# Mutating a minibinder against a DUF4352 domain-containing protein

The target is a bacterial DUF4352 domain-containing protein, possibly just one domain of it, and the binder is a 65-residue minibinder.

Target sequence: MKKALLHATLVLLTGLCSFHSGLYAADDDKQVYTDKEVYLRFIQLTPRQIGSFYEGREFKKAAVDKLMAACYVTVIIKNKSEDFLWVDINQWEFLQKGKKIKQLDNAYWKKQWDEIKLKQAHRSTFGWTLMPAERNLYPQEDVGGRIPIPMQTEPFSVVLNFPTGENKQGKMKSVKIDNVICKQDENN

Starting binder: MRKQVQNSIEIIAMFFESEDRVFLKAILTPELKVNVFFYDKELGRTVAYEGDLKEGTIKQIPVKQ

Folding the sequences together gives this model.
């Protein structure tokens, strides 16, 4: 039964991916860092934009309210080096005036979703939008996603620490990005 | 299921499609993985990403050229 449904779906899905205009338009609000080893692209969405994204995927008000209350540092990372580049967001620091901002981790979101009994389909959809906690990027591979933090009213810095090499035994690659913000809606 | 496959594809494309990385196709596997393929003009080859419908994760996967 499931296999028959899955096979029938394959044909239909090929055509649908040619249409994505509303999902592709993030170019105006991006910040790019690049050097010989790494490409980083940061994208910021306002609370309303975050809300609209999940509302369009049938998330109900209770879930959307929780989603809009957080700030999302969205990043896309490409390994430009000839070595392994490890993404481990738990080794990254979010810093504001010398104090560490704690990420809203998987345990936080599980609690939020359990509180409103969010269905698994929506938990999976949310999960796809998140930066994976850990990935080994081979040369020329990339990864992307959102890193949720508590809403900030002031700028902060992100220190991205990337272990390198086999078994993380290479030199640490570190990049500091200053003046990151939680982008706000314009309600003037 | 069909809505979730669509969501997975759209979210993968949101992060990884560009002027230089053009969508080719998407395949749903029996293991409930959505494999999305792009032609990467910069690399001159096909690259692929996999969305896991059960675990809610995405990763790049190798493509035999």
């Amino acid at each position: 039964m499931k296999k028959a449904l899955l096979h029938a779906t394959l044909v239909l899905l090929t055509g649908l991916c040619s249409f994505h205009s509303g999902l592709y338009a993030a170019d105006d609000d991006k910040q790019v860092y690049t050097d010989k080893e790494v490409y980083l692209r940061f994208i910021q969405l306002t609370p309303r934009q975050i809300g609209s994204f999940y509302e369009g995927r049938e998330f109900k008000k209770a879930a959307v309210d929780k989603l809009m209350a957080a700030c999302y540092v969205t990043v896309i990372i490409k390994n430009k080096s000839e070595d392994f580049l490890w993404v481990d967001i738990n080794q990254w620091e979010f810093l504001q005036k010398g104090k560490k901002i704690k990420q809203l981790d998987n345990a936080y979101w599980k609690k939020q979703w359990d509180e409103i009994k969010l269905k698994q389909a929506h938990r999976s959809t949310f999960g796809w939008t998140l930066m994976p906690a850990e990935r080994n990027l081979y040369p020329q591979e990339d990864v992307g996603g959102r890193i949720p933090i508590p809403m900030q009213t002031e700028p902060f810095s992100v220190v991205l620490n990337f272990p390198t090499g086999e078994n993380k035994q290479g030199k640490m690659k570190s990049v500091k990005i200053d003046n990151v913000i939680c982008k706000q809606d314009e309600n003037n | 299921m069909r809505k979730q496959v669509q969501n997975s594809i759209e979210i993968i494309a949101m992060f990884f499609e560009s002027e230089d990385r053009v969508f080719l196709k998407a395949i749903l596997t029996p293991e409930l993985k959505v494999n999305v393929f792009f032609y990467d003009k910069e690399l001159g080859r096909t690259v692929a990403y996999e969305g896991d419908l059960k675990e809610g994760t995405i990763k790049q996967i190798p493509v035999k050229q």

The target's site has a helical side, with hydrophobic F53 and W128 among polar R57, E58, S124 and T125, and a strand side that includes I76, K78, R135 and Q140 through G145. The starting binder meets it with its first helix, several strands and their loops. Every structure here, and every gain, loss or tie, is estimated by computation rather than measured.

Round 1. E19→L replaces a binder loop glutamate that has no consistent contact with the target. Predicted binding is far weaker than for the starting design. The variant cannot be placed reliably on the target, and with no contact to lose, the interface does not explain why.

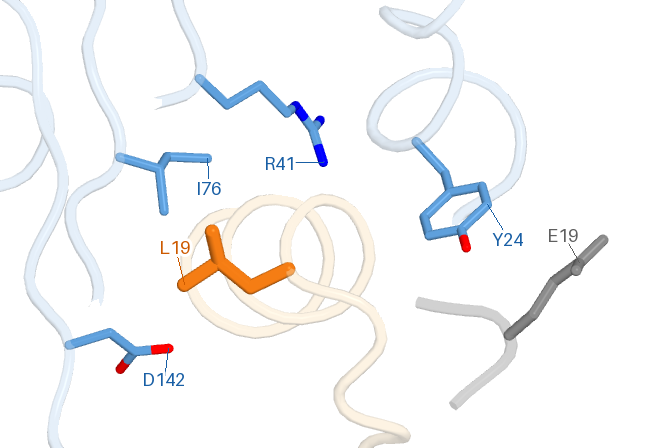
E19→L is overlaid on the earlier pose, with the old side chain gray, the new one orange, and target Y24, R41, I76 and D142 blue. The close-ups each come from a single predicted structure, whose polar contacts are dashed; the description keeps to bonds found in a majority of the models.

Round 2. L53→V shortens a binder loop leucine that rests against target W128 and hydrogen-bonds through its backbone to target S124. The calculation strongly disfavors it. No dependable complex emerges, perhaps because the shorter, beta-branched valine cannot reach the tryptophan ring in the same way.

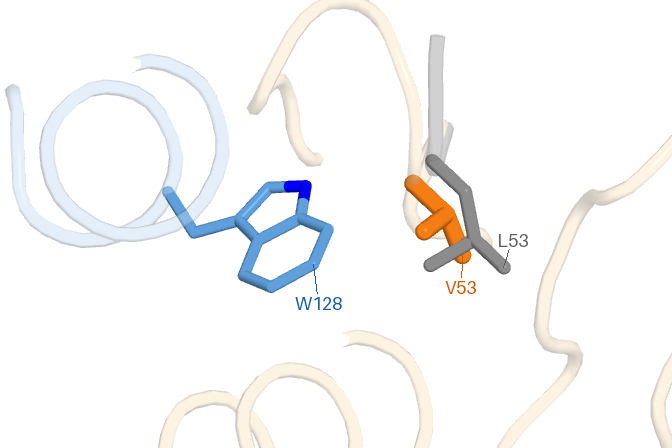
L53→V is overlaid on the earlier pose beside target W128.

Round 3. G56→R puts arginine in the binder's fourth strand, where glycine shares a backbone-to-backbone hydrogen bond with target W128. The variant is predicted to bind far worse. Its placement is uncertain; such a close backbone approach probably leaves little room for a long side chain.

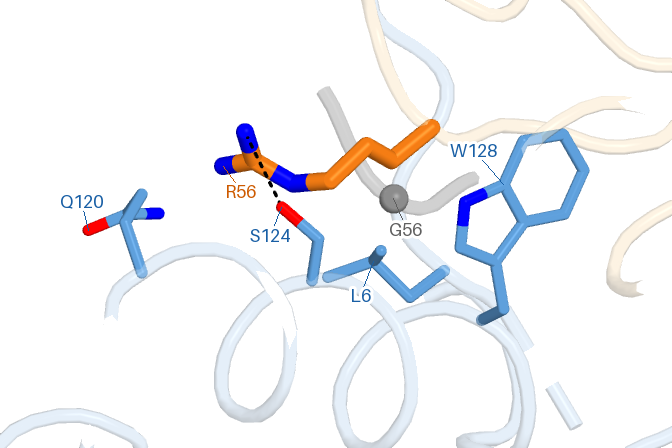
G56→R is shown with target L6, Q120, S124 and W128.

Round 4. V5→R changes a valine in the binder's first helix that touches target L13. The result is far inferior by the score, so the starting design remains the best so far. No clear binding arrangement is found, possibly because a long, charged side chain suits this hydrophobic contact poorly.

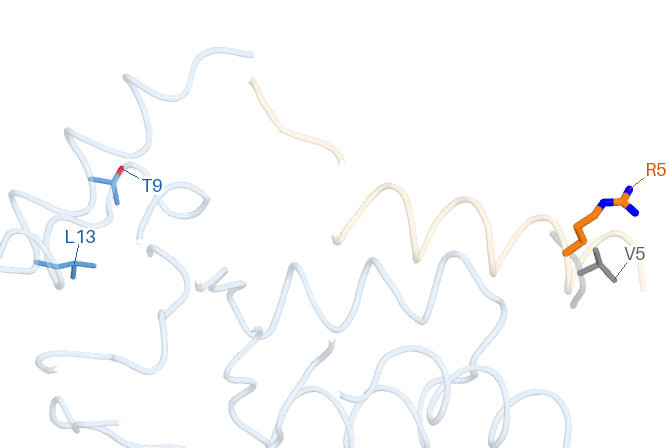
V5→R is shown with target T9 and L13.

Round 5. K54→I replaces a binder loop lysine that only grazes target Q120 and S124. Predicted binding is stronger, and the mutation is carried forward. The binder repositions, with I54 making a backbone hydrogen bond to target S124 while binder F15 leaves target I76. Since the bond uses the backbone, isoleucine probably helps indirectly, by influencing how the loop sits.

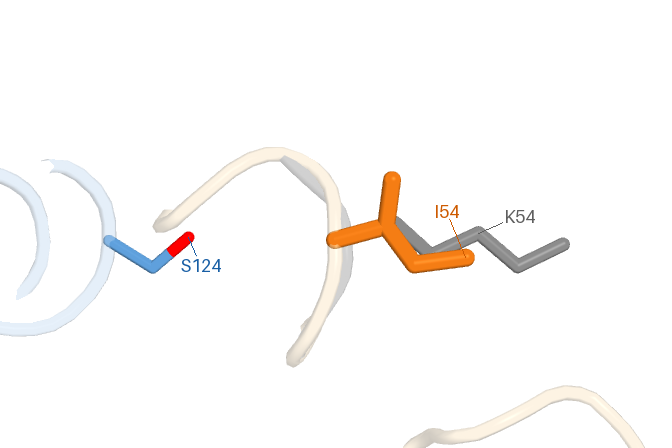
K54→I appears beside target S124, with the old binder overlaid on the variant's pose.

Round 6. I11→P changes a residue of the binder's first helix that nestles among target F53, W128 and T129. Against the best design so far, now carrying I54, it is heavily disfavored by the calculation. The model gives no trustworthy complex. Proline lacks the backbone NH that a helix uses, so it likely distorts the helix while also removing hydrophobic bulk.

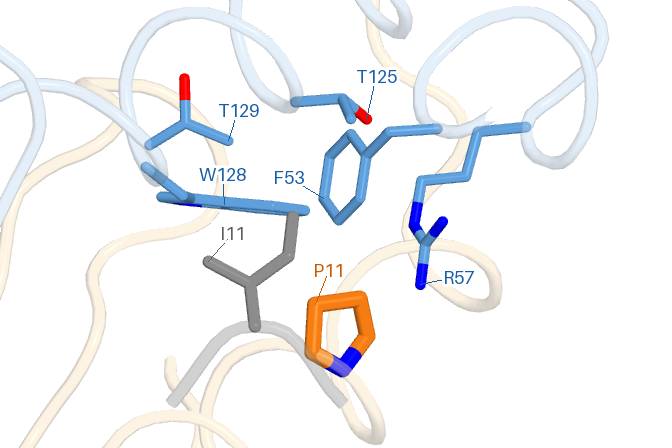
I11→P is overlaid on the earlier pose among target F53, R57, T125, W128 and T129.

Round 7. E10→D shortens a glutamate of the same binder helix that forms a salt bridge with target R57. Predicted binding is much weaker. The binder has no well-defined position, which suggests that charge alone is insufficient: aspartate has less reach and is also less comfortable in a helix.

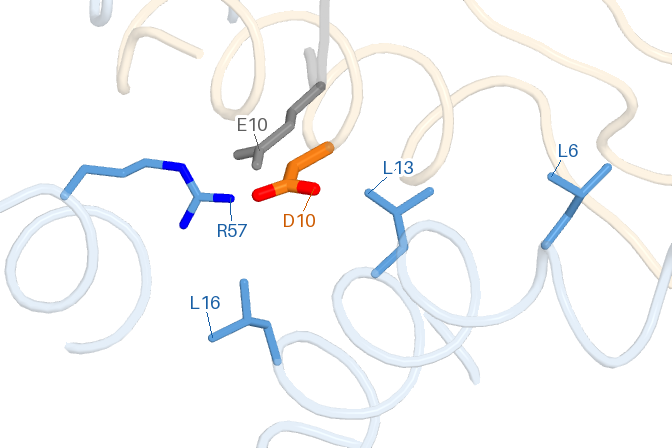
E10→D is shown with target L6, L13, L16 and R57.

Round 8. L53→N puts a polar amide in place of the binder leucine that contacts target W128 and, by its backbone, S124. This variant is predicted to bind much worse. It cannot be positioned with confidence. Together with the valine result, this suggests that the position needs both leucine's shape and its hydrophobic character.

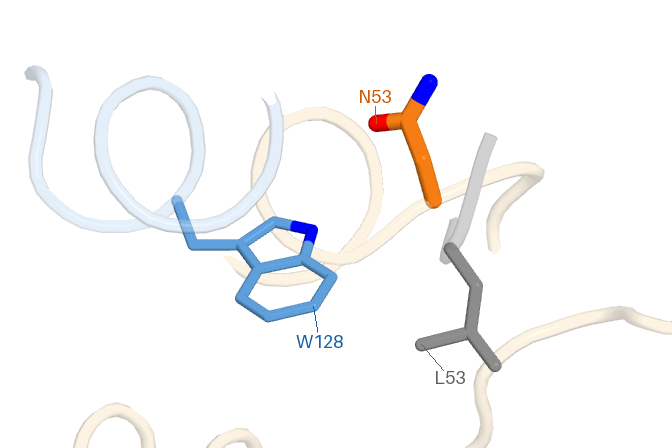
L53→N is overlaid on the earlier pose beside target W128.

Round 9. K59→E reverses a charge in the binder's fourth strand, where lysine brushes target R135. The calculation favors it, and E59 joins I54 in the best design so far. The binder shifts and its F15 regains target I76, though E59 still only skims R135. Replacing like-charge repulsion with attraction is a plausible reason, even without a steady salt bridge.

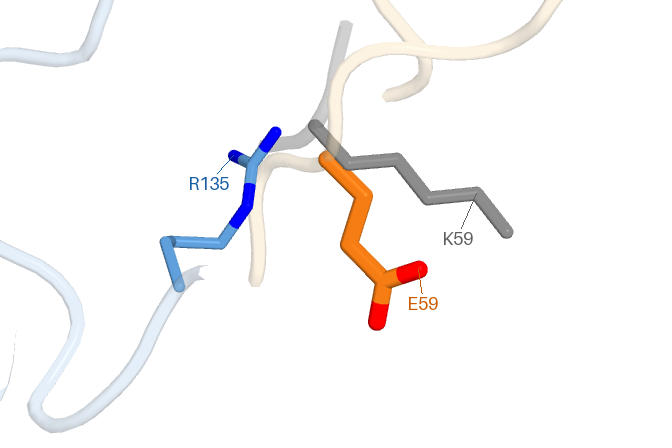
K59→E is shown with target R135.

Round 10. G51→L adds a side chain in the binder's third strand, where glycine makes only faint contact with target W128. By the score, the variant is far inferior. Leucine does lie against W128, and the repositioned binder gains a salt bridge from K3 to target E58 and hydrogen bonds from N7 to target R57 and T125. However, binder I11 loses target F53. The bulk may displace packing that matters more than the added contacts.

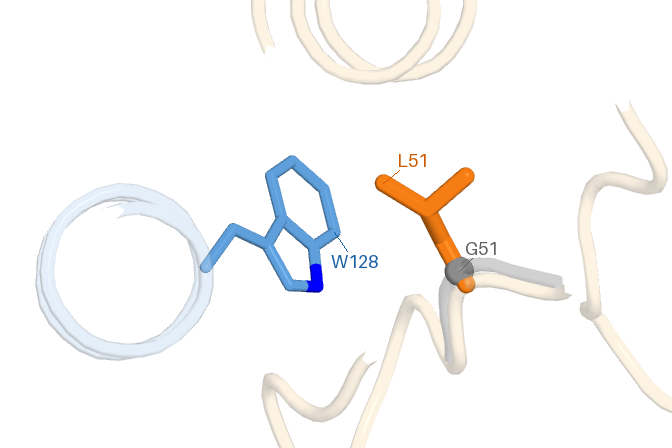
G51→L appears beside target W128, with the old binder overlaid on the variant's pose.

Round 11. Q60→L replaces a glutamine in the binder's fourth strand that lies against target E141. Binding is predicted to be far weaker. No reliable bound arrangement results; leucine may be a poor partner for this acidic stretch, to which glutamine's amide can offer hydrogen bonds.

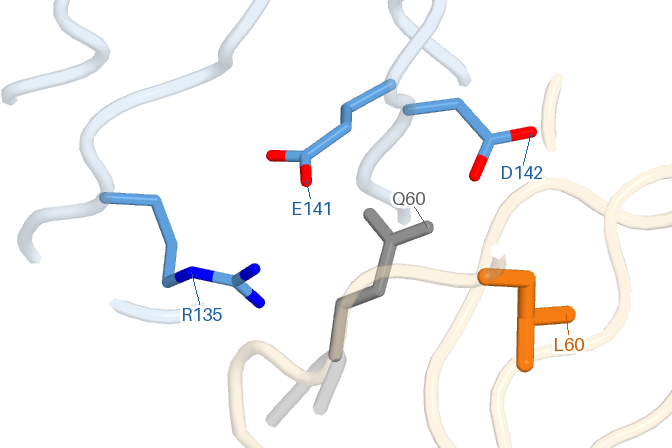
Q60→L is overlaid on the earlier pose with target R135, E141 and D142.

Round 12. T57→I changes a threonine in the binder's fourth strand that lightly touches target W128. Predicted binding is about the same, and threonine stays. Isoleucine likewise only grazes the ring, which may explain the tie. The binder shifts and gains salt bridges from K3 to target E58 and from E59 to target R135, without a clear net benefit.

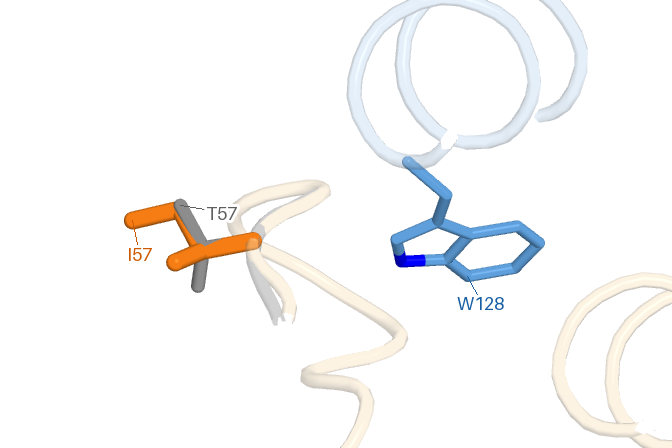
T57→I appears beside target W128, with the old binder overlaid on the variant's pose.

Round 13. S8→V replaces a serine in the binder's first helix that sits against target W128. The variant is predicted to bind better and becomes the best design so far. Valine keeps that contact, probably offering the ring a more suitable nonpolar surface. As the binder adjusts, its K3 gains a salt bridge with target E58, F15 loses target G144, and I54 loses a backbone hydrogen bond to target Q120.

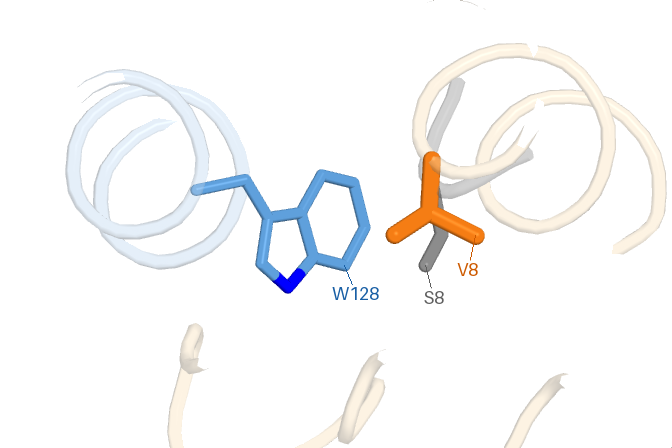
S8→V is shown with target W128.

Round 14. N7→S shrinks an asparagine in the binder's first helix that leans on target R57. The calculation finds little difference, so the mutation is not kept. Serine makes only glancing contact with target R57 and W128, suggesting that asparagine's packing contributes little.

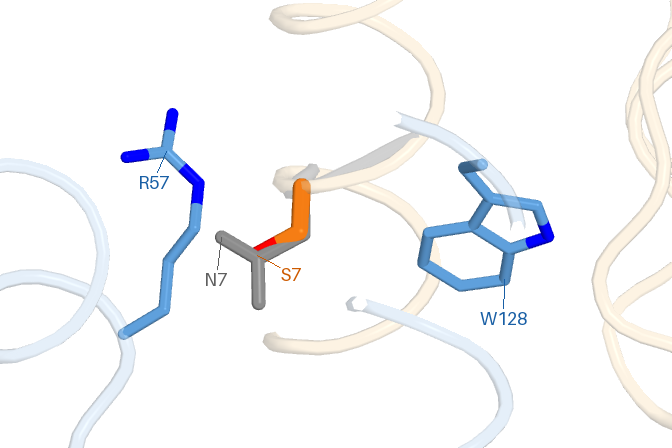
N7→S appears with target R57 and W128, with the old binder overlaid on the variant's pose.

Round 15. Y49→S replaces a tyrosine in the binder's third strand that both lies against target D142 and hydrogen-bonds to it. The mutation is strongly disfavored by the calculation and is dropped. The complex is no longer modelled with confidence. Serine keeps a hydroxyl, but probably cannot deliver it to D142 or fill the space left by the ring.

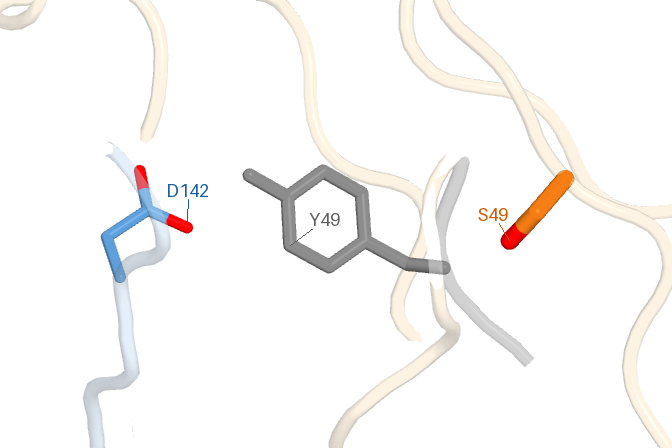
Y49→S is overlaid on the earlier pose beside target D142.

The best design overall is the one from round 13, carrying S8→V + K54→I + K59→E. It is predicted to bind far better than the starting design, and its interface is modelled with confidence.

Final binder: MRKQVQNVIEIIAMFFESEDRVFLKAILTPELKVNVFFYDKELGRTVAYEGDLIEGTIEQIPVKQ

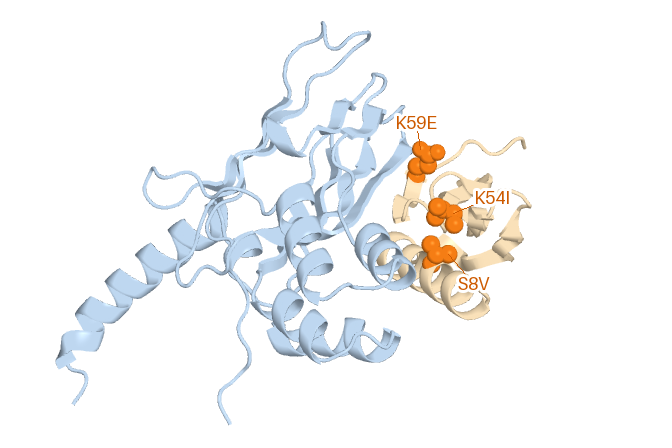
The whole final complex shows the target in pale blue and the binder in pale orange, with the side chains changed by S8→V + K54→I + K59→E as orange spheres.

On the helical side of the site, the predictions favor a fitted, largely nonpolar surround for target W128. Binder V8, I11, L53 and I58 supply it along with Q4, while I11 and M14 cover target F53. Valine is preferred to serine at binder position 8, leucine to valine or asparagine at 53, and isoleucine to lysine at 54. Backbone hydrogen bonds tie binder D52 and G56 to target W128, and L53 and I54 to target S124. Glycine is favored over the bulky replacements tried at 51 and 56.

On the strand side, binder F15 and F16 provide aromatic packing in the model, though neither is varied. The predictions favor polar side chains with reach at binder Y49 and Q60, both of which hydrogen-bond to target D142 in the final design. Across the site they also favor complementary charge, with glutamate at binder position 10 facing target R57 and at 59 near target R135. Binder positions 7 and 57 tolerate the replacements tried.

The predictions argue against proline at binder position 11, crowding near target W128, and shortening E10, Y49 or L53, even with similar chemistry. They also disfavor arginine at 5 and leucine at 19, although neither position makes a steady contact in the final complex, so a residue outside the modelled interface is not automatically free to change.